Reading a nanobody interface on a thioredoxin family protein, one candidate at a time

Target, a thioredoxin family protein from Thermoplasmata archaeon: MEKWGAEAFQGNRLDRPGDWGICFLADWCPFCRAYVRVFKKLDGAAPFPLAIADVTDLDSPLWDSFHIDVVPTLVAFRDGKAIWRKDGERMVGLTARDLDELRKALAR
Starting binder, a nanobody: QVQLVESGGGLVQAGGSLRLSCAASGRTISTYAMGWFRQAPGKERDIVAAISSNGRLTYYADSVKGRFTISRDNAKNTVYLQMNSLKPEDTAVYYCNALGRRYGRDGSDISWGQGTQVTVSS

The predicted pose of the binder on its target:
């Protein structure tokens, strides 16, 4: 599973065509460390590629470009446009159910 | 090499306040996003608060939000943690460090300092 920085994006757009499931993660975040295992299990099982957007550095422009308040954050991209998003919930983060919703969003 | 020295810890009663300092020597930390971490006995080292290099963005763990304030003074090469309304569960050794692998293109990591002990009694 690839791990990308801000160079993979232009503003709030992914600089790649097609469908992508992307999870914004920071290494220092406990919920992110737990969720990466769940997210990686979907890799190869989903009908679209997955990637990690690394926001460990608070200086990353991705914090502003995507108005990230909470990590982890899960986003579905279609031809560069974010078409669905789920922010992690306080005290919970993200769950496997959120991956199911991502899959449904990109099935349309 | 960067040397990080945490200070300002101590014994304080619940409801009290402390201000921690993280001073860096050897290399400026003004270009790094920085974080405060804490580790209680038998637990992992966990993020408490983080601040971007220019101070514009901050992050707080849910357990400290509204009680702790991270700040920095880049002219003094120092990061601070103001800790108010302290609780016994805040008892830990507190550490600072840079965030992310972008802290050096030469591949060096910044070593953890000794930390500063915070003990909150009821």
């Amino acid at each position: 599973m690839e791990k990308w920085g801000a160079e993979a994006f232009q503003g709030n757009r992914l600089d790649r065509p097609g469908d992508w499931g992307i999870c914004f993660l920071a290494d220092w975040c406990p919920f992110c460390r737990a969720y990466v295992r769940v997210f990686k299990k979907l890799d190869g099982a989903a009908p679209f590629p997955l990637a990690i957007a690394d926001v460990t550095d608070l200086d990353s422009p991705l914090w502003d470009s995507f108005h990230i308040d909470v990590v982890p954050t899960l986003v579905a991209f279609r031809d560069g446009k974010a078409i669905w998003r789920k922010d992690g919930e306080r005290m919970v983060g993200l769950t496997a159910r959120d991956l199911d919703e991502l899959r449904k969003a990109l099935a349309r | 090499q960067v040397q990080l020295v945490e200070s300002g810890g101590g014994l304080v009663q619940a409801g009290g306040s402390l201000r921690l300092s993280c001073a860096a020597s050897g290399r400026t930390i003004s270009t790094y996003a920085m974080g405060w971490f804490r580790q209680a006995p038998g637990k992992e080292r966990d993020i408490v608060a983080a601040i971007s290099s220019n101070g514009r963005l901050t992050y707080y763990a849910d357990s400290v939000k509204g009680r702790f304030t991270i700040s920095r003074d880049n002219a003094k090469n120092t990061v601070y943690l103001q800790m108010n309304s302290l609780k016994p569960e805040d008892t830990a050794v507190y550490y600072c460090n840079a965030l992310g692998r972008r802290y050096g293109r030469d591949g060096s990591d910044i070593s953890w300092g000794q930390g500063t002990q915070v003990t909150v009694s009821s």

The structures and binding effects here all come from calculation; none was measured. Residues are numbered sequentially along each chain, not by an antibody scheme.

The target site combines exposed hydrophobic side chains (W28, L58, W63) with many acidic ones (D27, D54, D57, D59, D64) and a few basic ones (K3, R33, R90). In the starting model, binder A33 (CDR1) and S52 (CDR2) pack against target L58, while I47, Y59 and L99 (CDR3) pack against W28. Binder S53 hydrogen-bonds to D59 through both backbone and side chain. Binder R56 forms a salt bridge with D64, L57 packs on W63, D46 pairs with R33, and D62 pairs with R90. Binder K65 sits near R90, a like charge. This binder is the first template; each candidate below mutates the current template, which changes only when a candidate improves on it.

What happens with A50->K? Binder A50, in CDR2, only grazes target L58.

Prediction: computed binding goes down by a large margin, and the template stays. The model finds no trustworthy placement for K50, so contacts cannot explain the loss. A long, charged side chain may simply be too big beside L58.

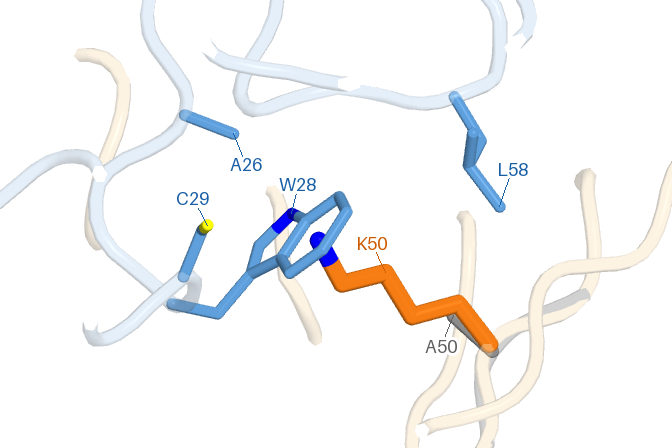
A50->K laid onto the earlier pose, with the old side chain gray, the new one orange, and target residues A26, W28, C29 and L58 blue. These views use one predicted model apiece and draw its polar contacts as dashes; some don't hold up in repeat predictions, and the text doesn't count them.

What if A50->E is combined with G100->Y? Binder A50 lightly touches L58, and G100, in CDR3, lightly touches T56.

Prediction: the pair comes out far behind, so the template is kept. Neither new side chain is placed reliably. Both are much larger than what they replace, which may be the problem, but the two effects cannot be separated.

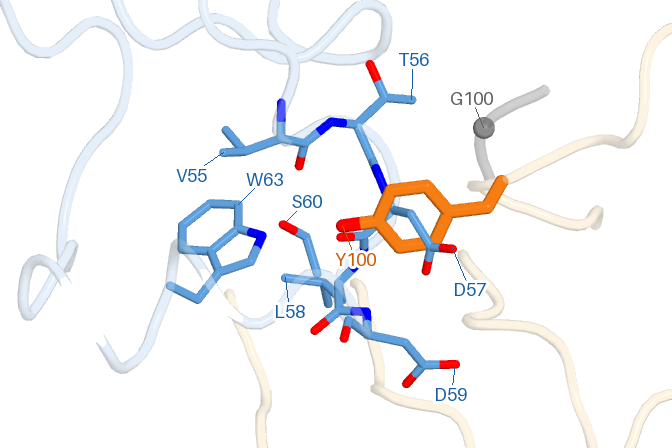
G100->Y laid onto the earlier pose, near target residues V55, T56, D57, L58, D59, S60 and W63.

How does the template respond to Y32->N with L57->Y? Binder Y32 (CDR1) skims D59, while L57 (CDR2) packs on W63.

Prediction: a plain predicted loss, and the template is unchanged. The pose is uncertain at both positions, so the contacts give no reason, and the blame cannot be assigned to either mutation.

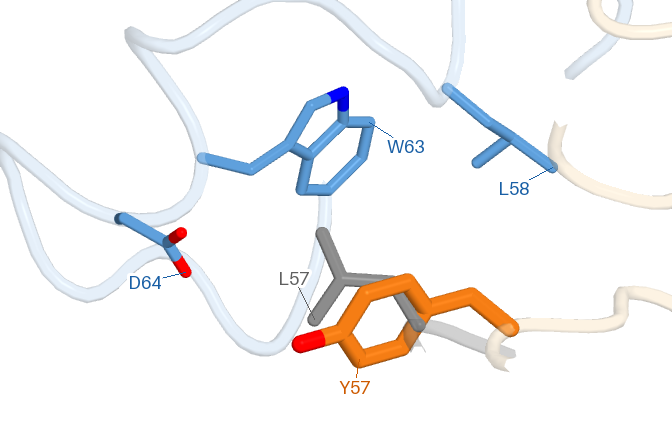
L57->Y near target residues L58, W63 and D64.

Now take I51->Y and S53->N, both in CDR2. Binder I51 barely reaches L58; S53 makes its two kinds of hydrogen bond to D59. Does the pair help?

Prediction: it is strongly disfavored by the calculation, and the template stands. The modelled contacts cannot be trusted here. Both side chains grow, so crowding is a possible cause.

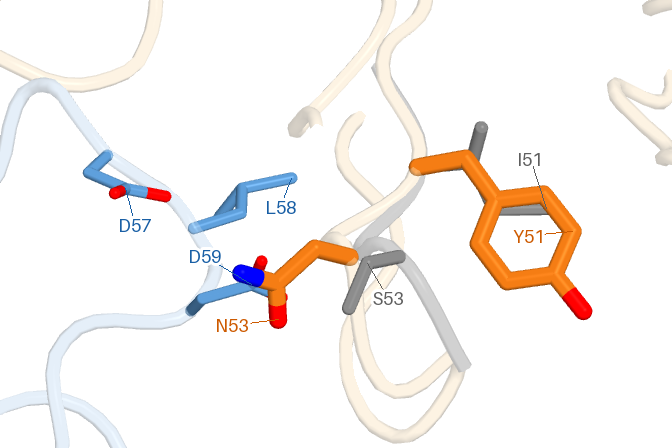
S53->N and I51->Y laid onto the earlier pose, near target residues D57, L58 and D59.

What do A33->S and R56->K do together? Binder A33 packs on L58, and R56 holds a salt bridge with D64.

Prediction: the pair is more likely to bind, by the model, and becomes the template. S33 still packs on L58 and now hydrogen-bonds to D57 and to the backbone of L58, while K56 has no steady target contact. The small polar serine probably suits this spot, though the gain belongs to the pair.

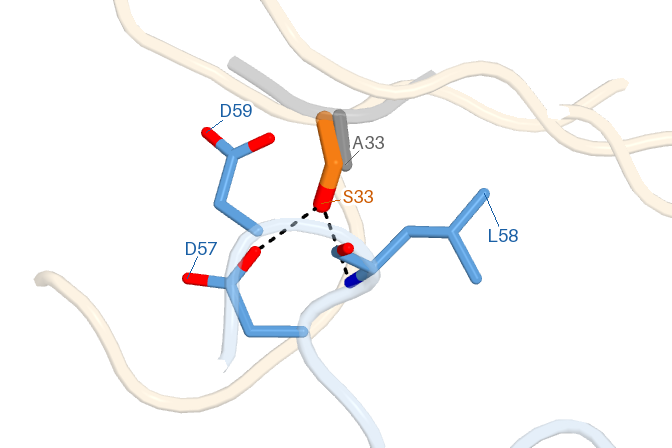
A33->S near target residues D57, L58 and D59.

Can the new S33 be enlarged? This candidate carries S33->Q and R101->K. Binder S33 bonds to D57 and the L58 backbone and packs on L58; R101, in CDR3, has no steady target contact.

Prediction: a large predicted loss, with the template retained. No dependable pose emerges. Glutamine is polar like serine but longer, so size may matter, although R101->K is not ruled out.

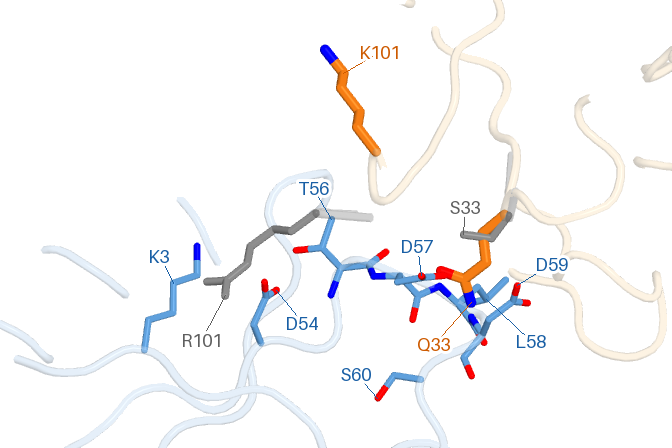
S33->Q and R101->K laid onto the earlier pose, near target residues K3, D54, T56, D57, L58, D59 and S60.

What about S33->M alongside Y59->L? Binder S33 has the contacts just described, and Y59 packs on W28.

Prediction: computed binding drops a long way, and the template holds. The interface is not modelled confidently. Methionine cannot replace serine's hydrogen bonds, and leucine lacks tyrosine's aromatic ring; either could contribute.

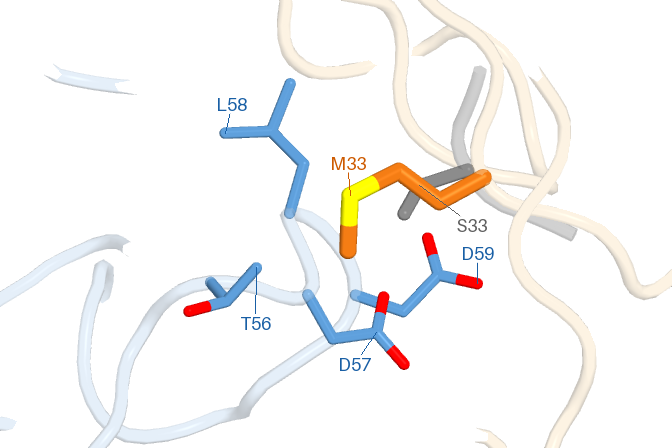
S33->M laid onto the earlier pose, near target residues T56, D57, L58 and D59.

Next, a single mutation: L57->R. Binder L57 packs on both L58 and W63 in the template. What changes?

Prediction: R57 comes out ahead and joins the template. It keeps the packing on L58 and W63 and adds a salt bridge with D64; binder A50 and L99 also now pack on L58. The likely reason is charge: arginine's positive end meets an acid.

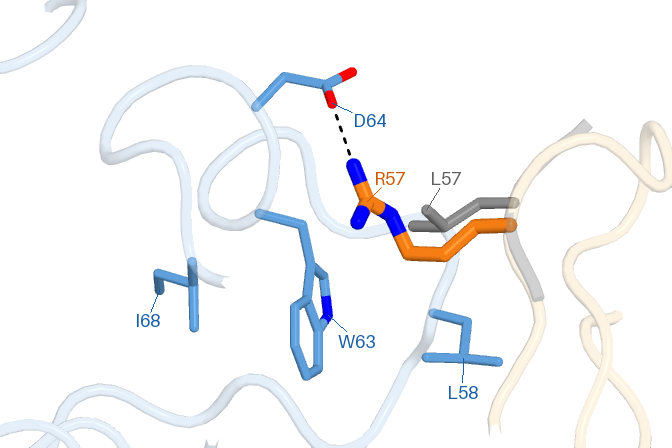
L57->R near target residues L58, W63, D64 and I68.

Does S53->K with G100->R suit the acidic site? Binder S53 hydrogen-bonds to D59 through backbone and side chain, and G100 lightly touches T56 and D57.

Prediction: the candidate is less likely to bind, and the template stays. K53 keeps the backbone hydrogen bond and packs on D59 but loses the side-chain one. R100 only brushes T56, and A50 no longer packs on L58. Extra positive charge apparently does not make up for these losses.

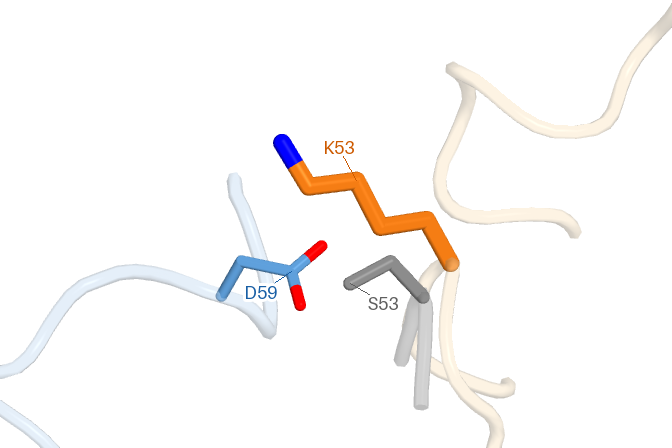
S53->K near target residue D59.

Would more greasy surface help, through A50->L and S52->L? Both binder residues pack on L58 in the template.

Prediction: this pair falls far behind, leaving the template alone. The model settles on no clear pose. Two larger side chains may overfill the space near L58, even though their hydrophobic character matches it.

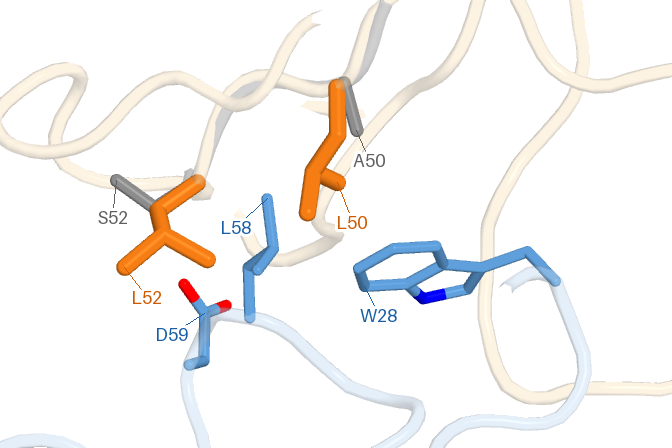
S52->L and A50->L laid onto the earlier pose, near target residues W28, L58 and D59.

And S33->Y, tested alone? Binder S33 still bonds to D57 and the L58 backbone and packs on L58.

Prediction: a large loss is computed, and the template is unchanged. No reliable contacts can be read for Y33. With a single mutation the effect belongs to this position, and tyrosine's bulk is the likeliest cause.

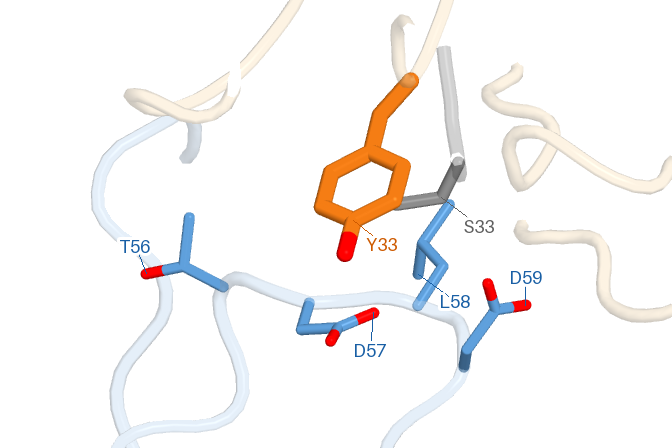
S33->Y near target residues T56, D57, L58 and D59.

What follows from L99->P with G100->R? Binder L99 packs on W28 and L58, and G100 just touches T56 and D57.

Prediction: the calculation disfavors the pair, and the template remains. R100 does gain a salt bridge with D57, and D62 packs on R90. But P99 keeps only W28, and S33 loses its hydrogen bond to the L58 backbone. The lost contacts may outweigh the new charge pair.

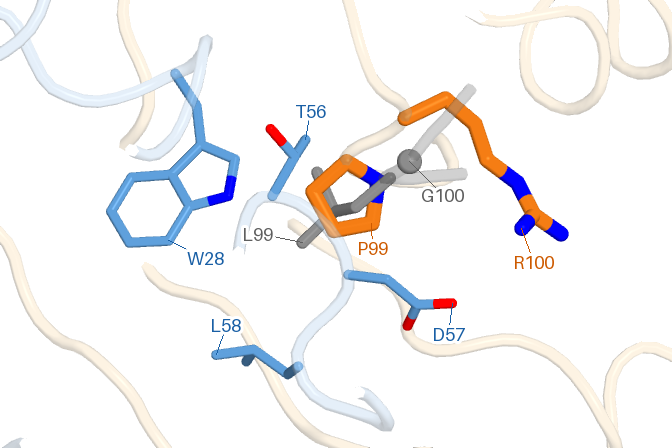
L99->P and G100->R near target residues W28, T56, D57 and L58.

Can R57->H and L99->M hold the same ground? Binder R57 packs on L58 and W63 and pairs with D64; L99 packs on W28 and L58.

Prediction: no, with a large predicted drop; the template is kept. H57 retains only a hydrogen bond to D64, and M99 touches W28 but not L58. K56 picks up a salt bridge with D64, which evidently does not compensate for the lost packing.

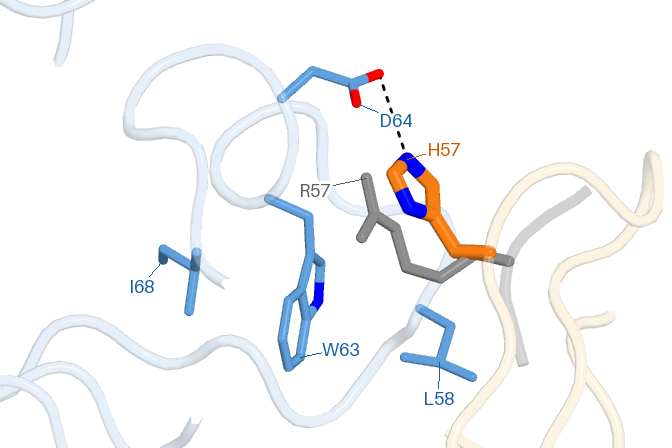
R57->H near target residues L58, W63, D64 and I68.

What do G100->L and R102->A bring to CDR3? Binder G100 grazes T56 and D57, and R102 makes no steady target contact.

Prediction: the pair is favored and becomes the template. L100 packs on D57, A102 still touches nothing steadily, and Y103 now packs on D27, W28 and T56. Lost are the S33 bond to the L58 backbone, the D46 salt bridge with R33 and the A50 packing on L58. The new Y103 contacts may account for the gain, but the two mutations are not separated.

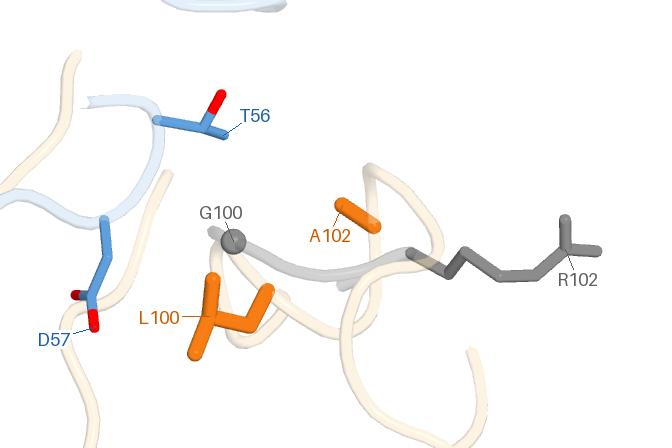
G100->L and R102->A near target residues T56 and D57.

How do S53->D and R57->N fare? Binder S53 hydrogen-bonds to D59, and R57 packs on L58 and W63 while pairing with D64.

Prediction: computed binding falls sharply, and the template stays. The pose is too uncertain to read. Charge offers a plausible reason: D53 puts a negative group near D59, and N57 gives up the positive one facing D64.

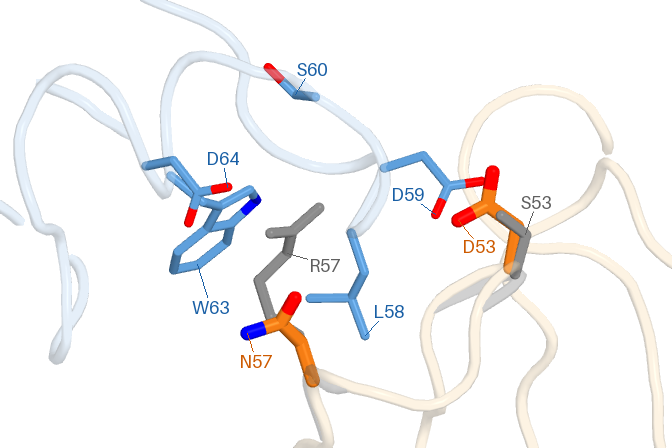
R57->N and S53->D laid onto the earlier pose, near target residues L58, D59, S60, W63 and D64.

Can another aromatic replace Y103? In Y103->W, the old binder residue packs on D27, W28 and T56.

Prediction: a plain loss, so Y103 remains in the template. W103 has no steady contact with the target. The larger ring system apparently does not settle where tyrosine does.

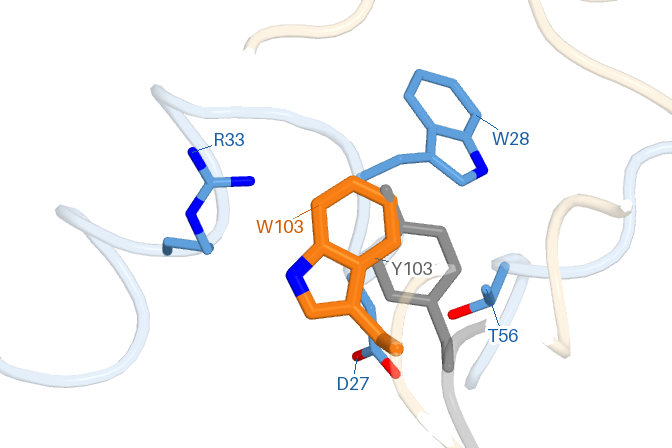
Y103->W near target residues D27, W28, R33 and T56.

With D57 nearby, does S33->R work? Binder S33 now has one listed contact, a hydrogen bond to D57.

Prediction: it comes out far behind, and the template keeps S33. The placement is not confident. Since arginine's charge should suit D57, its size is the more likely obstacle.

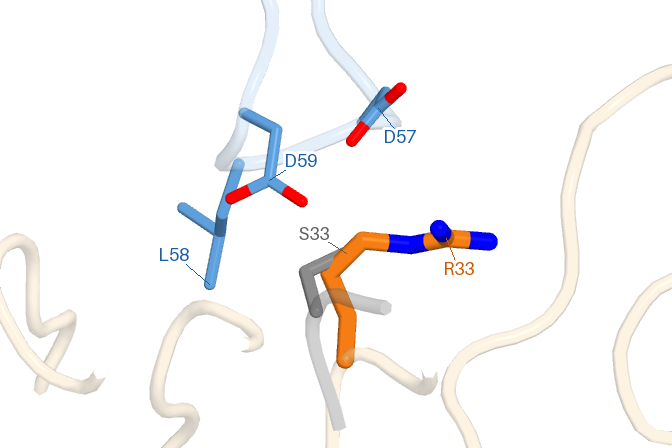
S33->R near target residues D57, L58 and D59.

What if Y59->M is joined by Y103->T? Binder Y59 packs on W28, and Y103 packs on D27, W28 and T56.

Prediction: binding is expected to weaken, and the template stands. M59 actually reaches more, packing on W28, L58 and W63, and D62 gains a hydrogen bond to the M91 backbone. T103, however, loses all steady target contact, which may cost more than M59 adds.

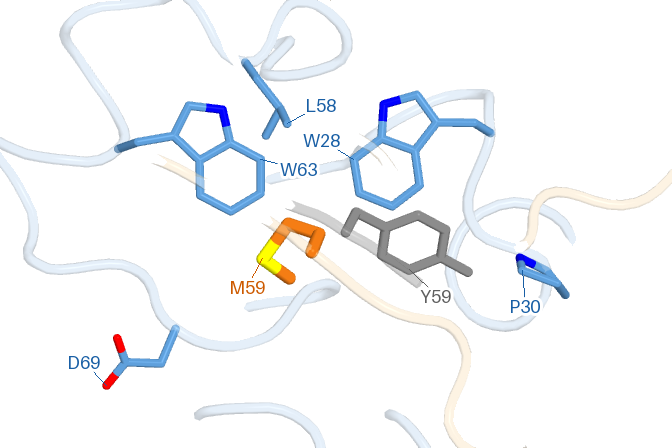
Y59->M near target residues W28, P30, L58, W63 and D69.

The overall best is therefore the template set by G100->L with R102->A, which also carries A33->S, R56->K and L57->R. It is predicted to bind far better than the starting binder.

Final binder: QVQLVESGGGLVQAGGSLRLSCAASGRTISTYSMGWFRQAPGKERDIVAAISSNGKRTYYADSVKGRFTISRDNAKNTVYLQMNSLKPEDTAVYYCNALLRAYGRDGSDISWGQGTQVTVSS

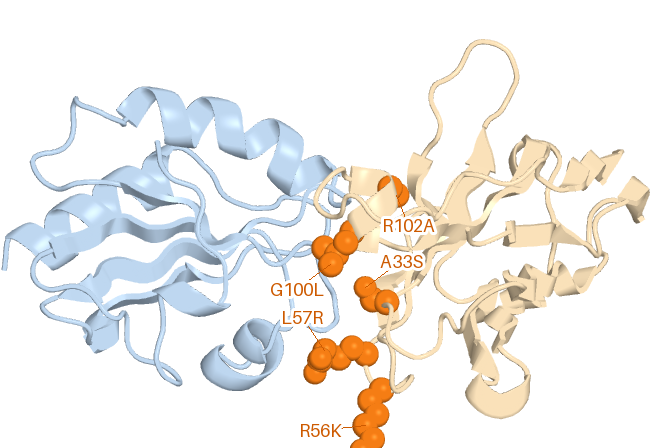
The whole final complex, with the target pale blue, the binder pale orange, and the side chains that differ from the start shown as orange spheres.

What does this target want from a binder? The predictions favor a small polar residue at position 33, beside D57 and L58: serine stays, while Q, M, Y and R all fall far behind, Y and R as single mutations. Position 50 also seems to want something small, since K alone fails badly and E and L fail in pairs. At 57, arginine is the clearest gain, joining packing on L58 and W63 to a salt bridge with D64. Serine at 53 keeps its hydrogen bonds to D59; N, K and D all lose there, though always with a partner. Around W28, the predictions favor keeping L99, Y59 and Y103, with Y103->W the only isolated test. Leucine at 100 looks useful, but only alongside R102->A. In the final model, R105 also pairs with D27 and D54. What to avoid is bulk at 33 and 50, and positive charge added for its own sake: it helps at 57, but not at 33 or 50.